Mutations in a minibinder against the sulfurtransferase TusE

The target was the sulfurtransferase TusE from unclassified Bacteroidota, with the sequence: MATIELGGKVFEIDGDGFLTDPAVWNDEVATLFAKADGIEEMNDKHWAIVRIIRNNFEEKGNAPMIRMICQETGLKLREIYELFPLGPARGACRVAGLPKPDGCV

The starting minibinder, of 65 residues, had the sequence: NHFNYLFFGGKNASVEEMYDMLAETLDGTPRERRLLAEMRSRLRAAKSYAERERIFDEYAKKLLQ

The predicted pose of the binder on its target:
């Protein structure tokens, strides 16, 4: 079990930096994880992507297809990589508080 | 994993599906065509799905960042 301290709060994370308990996630937690990736302030595009990912996780238990994110936001795949420097998997899904789906490295 | 869900709906992708996923998002420049061809060659040579995922991720970053 690993931990990370962000904004004076301590979070349990796996070896790749994903939250182990998705129930602790909220908007404040998202902003703290985004800052750790160099996203100092999340704009409307960041939130749109994160909301789509989070809603899909809460409804279906996994990340959505990236095509759905692009369709709903009007963004191209390159723009998602520009908004999240670590990419959609390690960046956006982690900011959205998704646990690693297979639970292992 | 999140990569497989995001790009391929949670199912293992063929080499051609990985190629097509990136190709459809690009402009088709000479550099992009060379990198896509290189990726496809390495995907075909890979000995495991995990290796194919690593190769795909490497080229997605080269092409999109």
């Amino acid at each position: 079990m690993a931990t990370i301290e962000l904004g004076g709060k301590v979070f349990e994370i796996d070896g790749d930096g994903f939250l182990t308990d998705p129930a602790v996630w909220n908007d404040e937690v998202a902003t703290l994880f985004a800052k750790a990736d160099g996203i100092e302030e999340m704009n409307d595009k960041h939130w749109a992507i994160v909301r789509i990912i989070r809603n899909n996780f809460e409804e279906k238990g996994n990340a959505p297809m990236i095509r759905m994110i692009c369709q709903e936001t009007g963004l191209k795949l390159r723009e998602i990589y520009e908004l999240f420097p670590l990419g959609p998997a390690r960046g956006a899904c982690r900011v959205a508080g998704l646990p690693k789906p297979d639970g292992c490295v | 994993n999140h990569f497989n869900y995001l790009f391929f709906g949670g199912k293992n992708a063929s080499v051609e599906e990985m190629y097509d996923m990136l190709a459809e998002t690009l402009d088709g420049t000479p550099r992009e065509r060379r990198l896509l061809a290189e990726m496809r060659s390495r995907l075909r040579a890979a000995k495991s799905y995990a290796e194919r995922e690593r190769i795909f991720d490497e080229y997605a970053k080269k092409l999109l960042q």

All structures and binding outcomes described here were predicted by computation, and none was measured.

The first mutant, T25E/A37S, was predicted to stabilize the complex and became the parent sequence. Binder Thr25 had only rested against target Leu77, whereas Glu25 also hydrogen-bonded to the backbone of Leu77 and Arg78. These residues begin a target helix, where exposed amide groups probably suit a carboxylate. Position 37, in the binder's second helix, made no steady contact either way. The mutations came together and the binder also shifted, so the credit could not be firmly assigned.

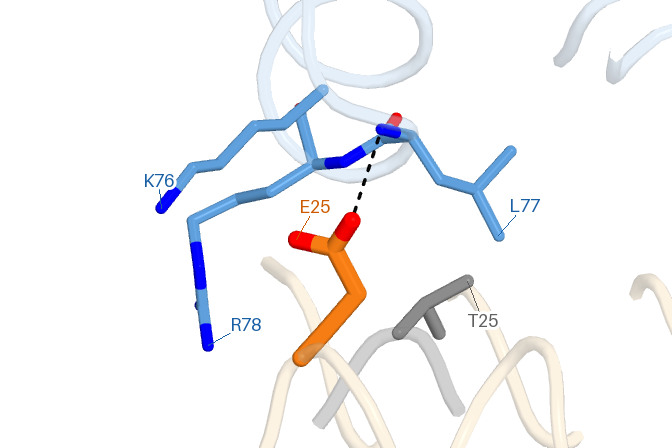
T25E beside target Lys76, Leu77 and Arg78, with the old side chain in gray, the new one in orange and target residues in blue. In every panel, a dashed line is a polar contact in that particular model; some don't hold up in repeat predictions, and the text doesn't count them.

The predicted consequence of N4P/D20N was strengthened binding, and both mutations were carried forward. Binder Asn4 had grazed target Pro101, and neither new residue made steady contact. The binder moved, its Lys61 and Gln65 gaining hydrogen bonds to the backbone of target Leu86 and Pro85, respectively. Proline may have helped indirectly by restricting the N-terminal loop, although its effect could not be separated from that of D20N.

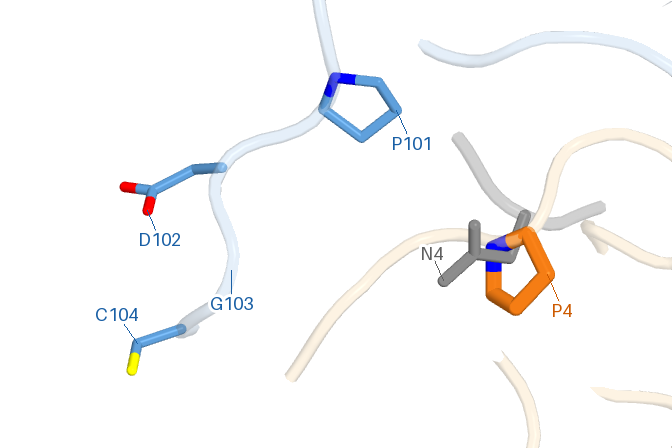
N4P with target Pro101, Asp102, Gly103 and Cys104.

For the reversion E25T/S37A, the computed outcome against the parent sequence was a large loss. Binder Thr25 scarcely reached target Leu77 and Arg78, forfeiting the glutamate's hydrogen bonds, and binder Gln65 stopped packing against target Tyr81. Since position 37 again lacked steady contact, the glutamate seemed the more important of the pair. The parent sequence was retained.

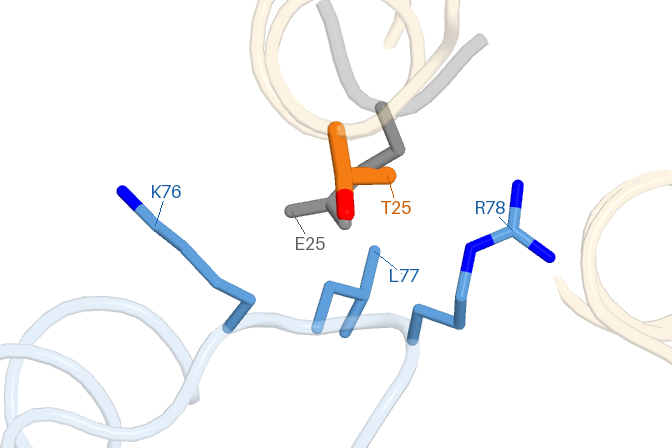
E25T with target Lys76, Leu77 and Arg78.

Introduced into the parent sequence, E24Y/E25G severely impaired predicted binding. In the binder's first helix, Glu24 had formed a salt bridge with target Arg67, and Glu25 had bonded to the target backbone. Neither replacement carried a charge to serve these roles, although the mutant could not be placed reliably enough to assess its contacts.

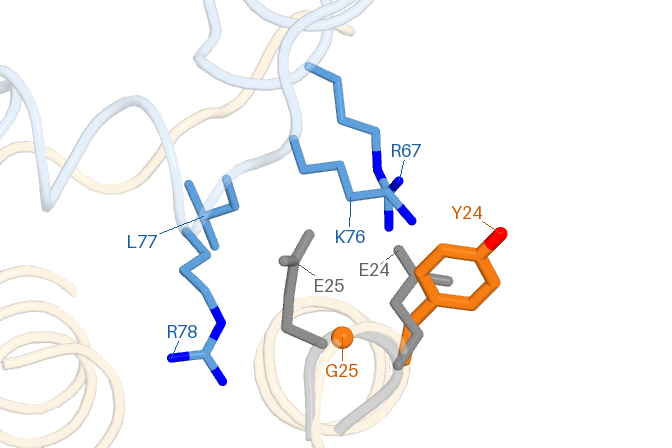
E24Y/E25G laid onto the earlier design's pose, with target Arg67, Lys76, Leu77 and Arg78.

What F8Y/L63I did to modelled binding was reduce it sharply. Binder Tyr8 lay more fully against target Met65 than Phe8 had, while Ile63, like the leucine, only brushed target Arg78. In the shifted complex, binder Glu25 gained contact with target Lys76 but lost the hydrogen bond from its own backbone to Arg78, which may have outweighed the added packing.

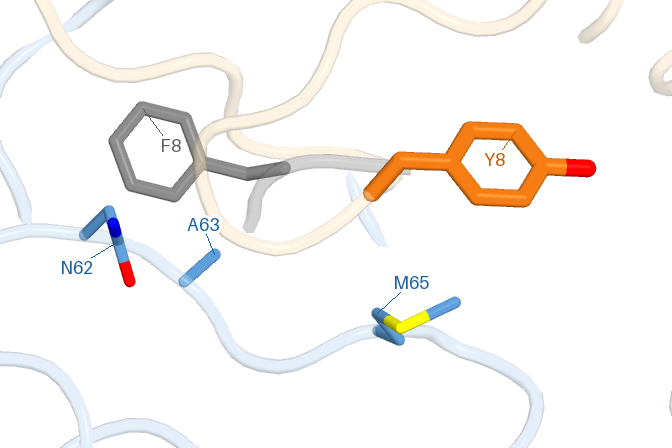
F8Y with target Asn62, Ala63 and Met65.

H2F/F8M was predicted to destabilize the complex. Binder His2 had no steady contact at this stage, and Phe2 merely grazed target Asp102. Binder residue 8 remained at the fringe of target Met65. These contacts did not explain the loss.

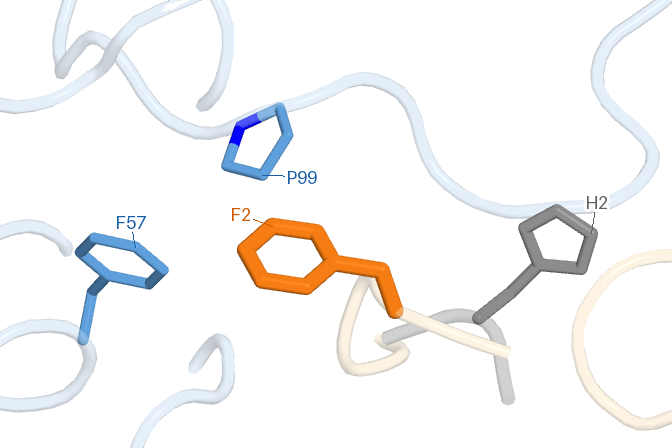
H2F with target Phe57 and Pro99, the old binder laid onto the new pose.

The computed consequence of F7Y/L63P was greatly weakened binding. Binder Phe7 had lightly touched target Met65, and Tyr7 formed a hydrogen bond to target Tyr81, while residue 63 stayed at the edge of target Arg78. Despite some new packing, the repositioned binder lost the hydrogen bonds from its Glu25 to target Arg78 and from its Lys61 to target Leu86. Proline lacks the amide hydrogen that a helix uses and may have distorted the end of the binder's third helix.

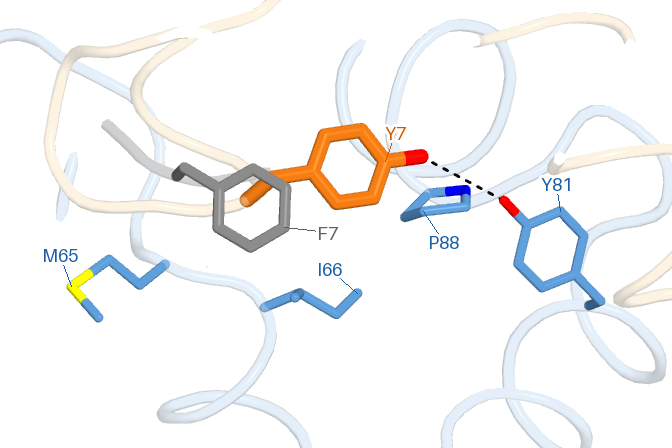
F7Y with target Met65, Ile66, Tyr81 and Pro88.

The predicted outcome for L6F/L63F, compared with the parent sequence, was a loss. Binder Leu6 had packed against target Ile66 and Pro88 and shared a main-chain hydrogen bond with Ile66. Phe6 lay instead against target Asn62, Ala63 and Pro101, suggesting that the ring fitted the original site poorly. A new backbone hydrogen bond from binder Phe63 to target Arg78 apparently did not compensate.

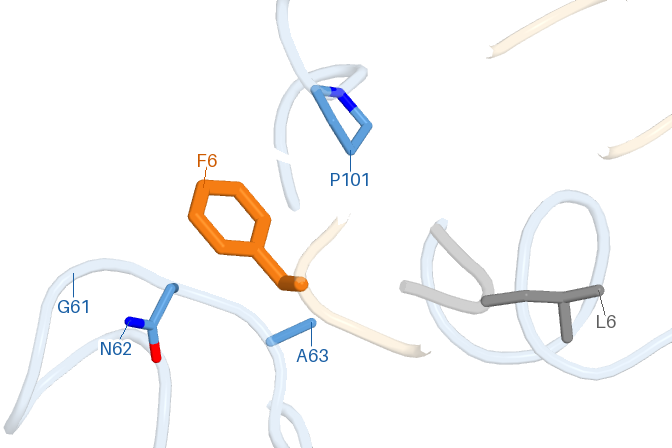
L6F with target Gly61, Asn62, Ala63 and Pro101, the old binder laid onto the new pose.

Swapped into the parent sequence, N1Q/L6M boosted predicted binding, and this mutant became the new parent. Binder Met6 kept the main-chain bond to target Ile66 and the contact with Pro88, and also reached target Ile53, Ala89 and Cys93. Its flexible, unbranched side chain probably entered this nonpolar pocket more fully than leucine could. Binder Gln1 only skimmed target Asp16 and Arg90, where Asn1 had made no steady contact, but the neighbouring His2 now hydrogen-bonded to target Asp14 and lay against Asp16 and Phe18. Either mutation could have helped to seat the loop in this way.

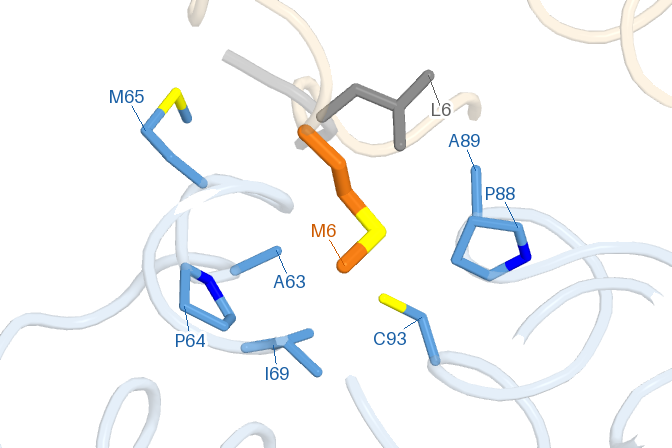
L6M with target Ala63, Pro64, Met65, Ile69, Pro88, Ala89 and Cys93.

The effect of P4N/M6L, which restored two starting residues, was to reduce modelled binding. In the new parent sequence, binder Pro4 rested on target Phe18, Ala89 and Cys93, sharing the latter two with Met6. Asn4 moved to target Asn62, and Leu6 packed only against target Ala63. Binder Phe7 took over the main-chain bond to target Ile66, and binder His2 lost its hold on target Asp14 and Asp16. The loop thus appeared to slip by one residue when proline and methionine were removed together.

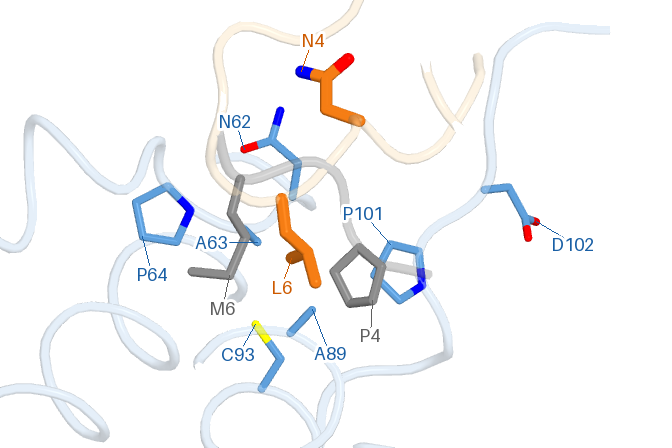
P4N/M6L with target Asn62, Ala63, Pro64, Ala89, Cys93, Pro101 and Asp102.

F3W/F8Y destabilized the predicted complex. Binder Phe3 had lain against target Ala89 and Arg90, whereas the larger Trp3 spread over target Ala63 and the stretch from Leu98 to Pro101. Binder Tyr8, like Phe8, hardly met target Met65. The broad tryptophan contact came with a rearrangement that broke the bonds from binder His2 to target Asp14 and Asp16, apparently an unfavourable exchange.

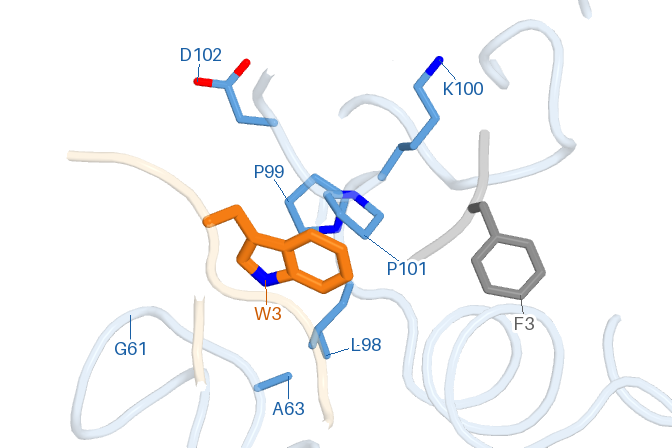
F3W with target Gly61, Ala63 and Leu98 through Asp102, the old binder laid onto the new pose.

The expected consequence of L63E/L64M was much weaker binding. Binder Met64 still packed against target Leu77, Arg78 and Tyr81, but the backbone hydrogen bond to Arg78 passed from position 64 to Glu63, a position that had previously only brushed the arginine. The binder shifted, and its His2 parted from target Asp14 and Asp16. New salt bridges from binder Glu17 and Glu24 to target Arg67 seemed insufficient to offset these changes.

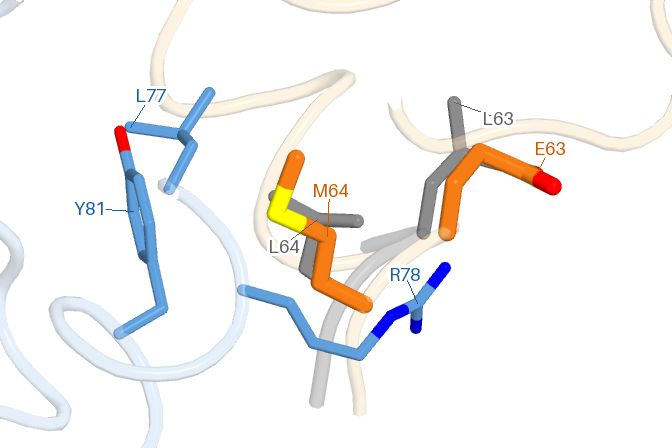
L63E/L64M with target Leu77, Arg78 and Tyr81.

For P4F/F8W, the computed outcome relative to the parent sequence was a loss. Binder Phe4 found no lasting contact, giving up the proline's place on target Phe18, Ala89 and Cys93. Trp8 gained packing against target Ile66, but the main-chain bond to that residue was again made by binder Phe7, and His2 lost its bonds to the two target aspartates. As both asparagine and phenylalanine had left this site, the compact, rigid shape of proline probably mattered more than hydrophobicity alone.

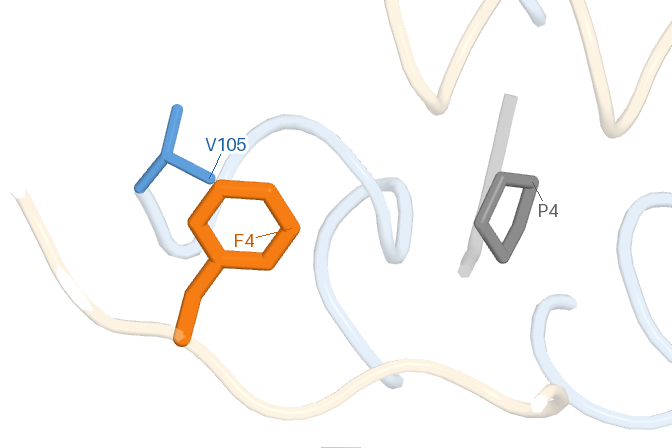
P4F with target Val105, the old binder laid onto the new pose.

Placed in the parent sequence, M6F/E25D impaired predicted binding. Binder Asp25 still hydrogen-bonded to the backbone at the start of the target helix, so the shorter carboxylate appeared able to serve there. Binder Phe6 kept contact with target Ala89 and Cys93 but not Ile53 or Pro88, and it ceded the bond with target Ile66 to Phe7. Binder His2 again left the target aspartates. These changes pointed towards position 6 as the cause, although the mutant did not isolate it.

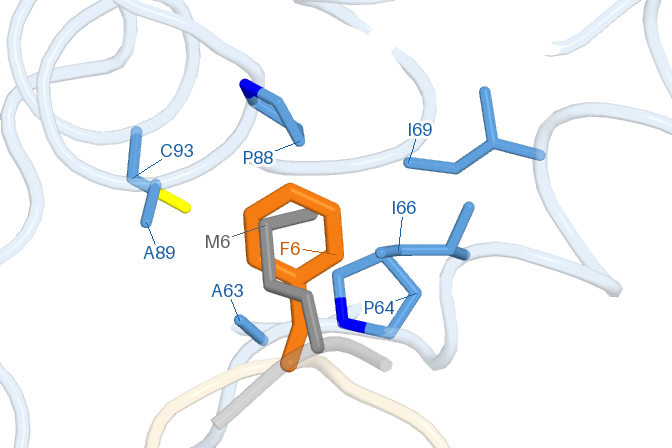
M6F with target Ala63, Pro64, Ile66, Ile69, Pro88, Ala89 and Cys93.

What E25S/L63K did to computed binding was reduce it drastically. No dependable arrangement of the complex emerged, so the explanation rested on the earlier contacts. Binder Ser25 lacked the reach and charge with which glutamate had engaged target Leu77 and Arg78, and Lys63 may have added repulsion by bringing a positive charge near the same arginine.

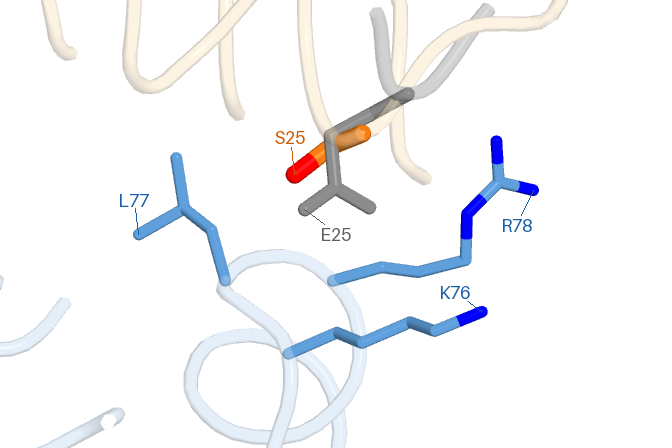
E25S with target Lys76, Leu77 and Arg78.

F7L/M21F was predicted to destabilize the complex severely. Binder Phe7 had packed against target Ile66 and Pro88, whereas Leu7 lay against target Ala89 and made the main-chain bond to Ile66. Binder Phe21 extended the methionine's contact with target Leu77 to Ile66 and Arg67. Either the added bulk in the first helix or the missing ring in the loop could have displaced the binder, whose His2 lost its bonds to target Asp14 and Asp16.

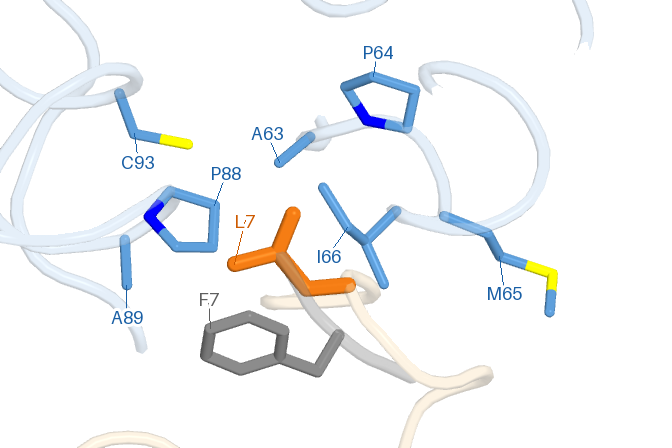
F7L with target Ala63 through Ile66, Pro88, Ala89 and Cys93, the old binder laid onto the new pose.

The modelled consequence of E25Q/F56L was greatly weakened binding. Binder Gln25 still touched target Leu77 and bonded through its own backbone to Arg78, but the hydrogen bond to the Leu77 backbone was gone. Because glutamine is close to glutamate in size, this suggested a role for the charge. However, Leu56 in the binder's third helix also lost the contact that Phe56 had made with Leu77, and binder His2 released the target aspartates, so the loss may have had several sources.

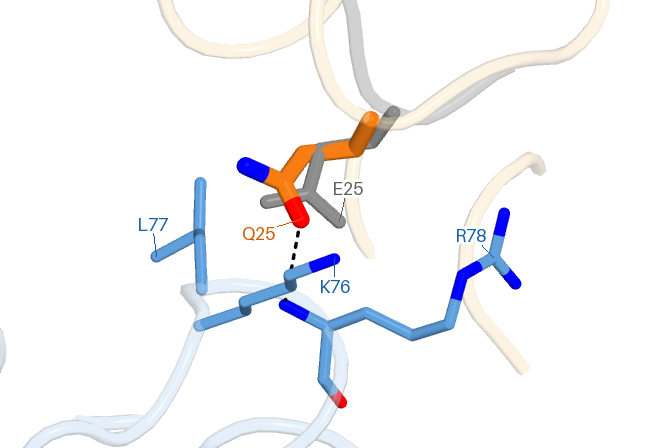
E25Q with target Lys76, Leu77 and Arg78.

With the parent sequence as the comparison, the predicted outcome for L63I/L64M was a loss. Binder Ile63 remained marginal to target Arg78, and Met64 preserved the packing on target Leu77, Arg78 and Tyr81 but not the backbone hydrogen bond to Arg78. Binder Glu25, Lys61 and Gln65 also lost bonds to the backbone of target Leu77, Leu86 and Tyr81, respectively. Even conservative changes at this helix end thus seemed to disturb the surrounding polar contacts.

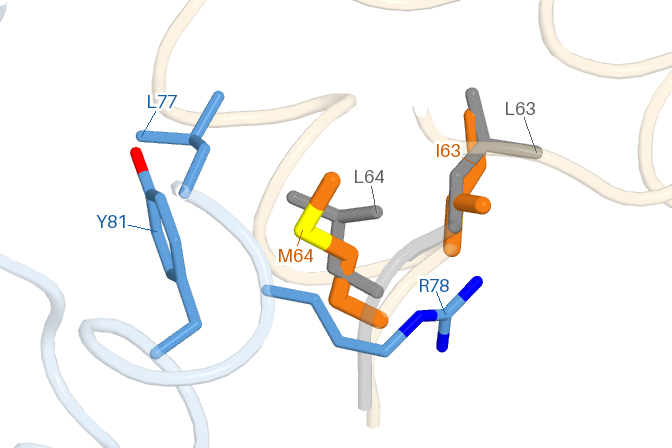
L63I/L64M with target Leu77, Arg78 and Tyr81.

Introduced into the parent sequence, L22V/E25M strongly impaired predicted binding, and the binder's position on the target became uncertain. Binder Leu22 had only grazed target Leu77, although valine is generally less favourable in a helix. Met25 offered no carboxylate to accept a hydrogen bond from the target backbone, a plausible cause given the other mutants lacking an acid at this position.

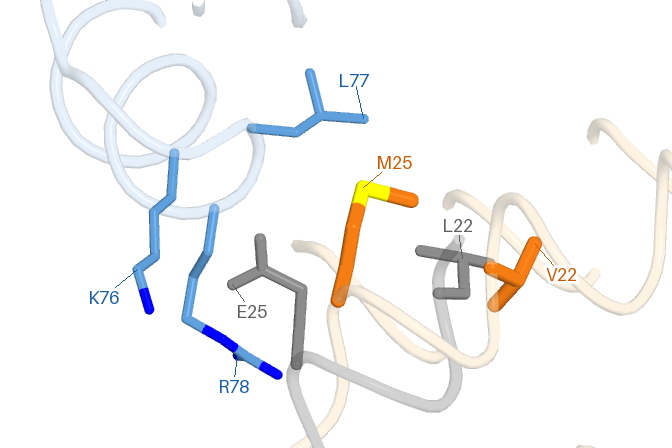
L22V/E25M with target Lys76, Leu77 and Arg78.

The best design overall carried N1Q/N4P/L6M/D20N/T25E/A37S and was predicted to bind far better than the starting minibinder. Its sequence was: QHFPYMFFGGKNASVEEMYNMLAEELDGTPRERRLLSEMRSRLRAAKSYAERERIFDEYAKKLLQ

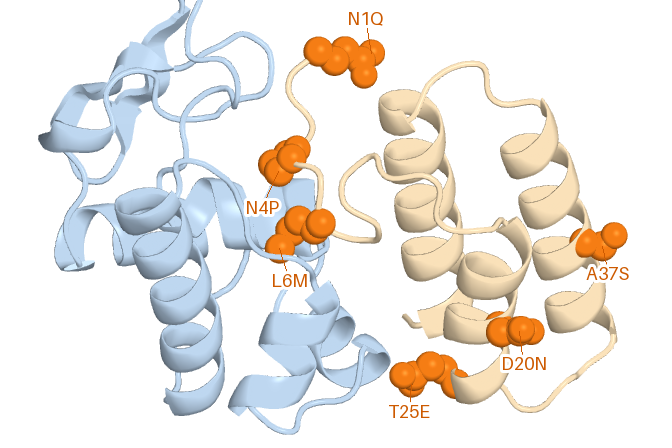
The whole final complex, with the target in pale blue, the binder in pale orange and side chains that differ from the start as orange spheres.

Taken together, the predictions favoured a binder that held two regions of TusE. At the target helix bearing Leu77, Arg78 and Tyr81, they favoured a carboxylate at binder position 25 to meet the exposed backbone. Glutamate was the residue retained, while aspartate made similar bonds but was tested only alongside another mutation. Binder Met21, Phe56, Ala60 and Leu64 supplied nonpolar packing around target Leu77 and Tyr81, and binder Asp57, Lys61 and Gln65 added hydrogen bonds to Tyr81 and the adjoining target loop. In the second region, the predictions favoured a closely fitted N-terminal binder loop, with a flexible methionine at position 6 in the pocket of target Ile53, Pro88, Ala89 and Cys93 and its backbone paired with target Ile66. Around it, the binder had a compact proline at position 4, phenylalanines at 3 and 7, and a histidine at 2 bonded to target Asp14 and Asp16.

The predictions disfavoured uncharged residues at binder position 25, phenylalanine at 4 or 6, and larger aromatic residues elsewhere in the loop, whose new contacts tended to come at the expense of existing hydrogen bonds. Every mutant that replaced binder Phe8 or Leu63 also fared worse, even though those residues hardly touched the target. Since all mutations were made in pairs, these preferences for individual positions remained inferences.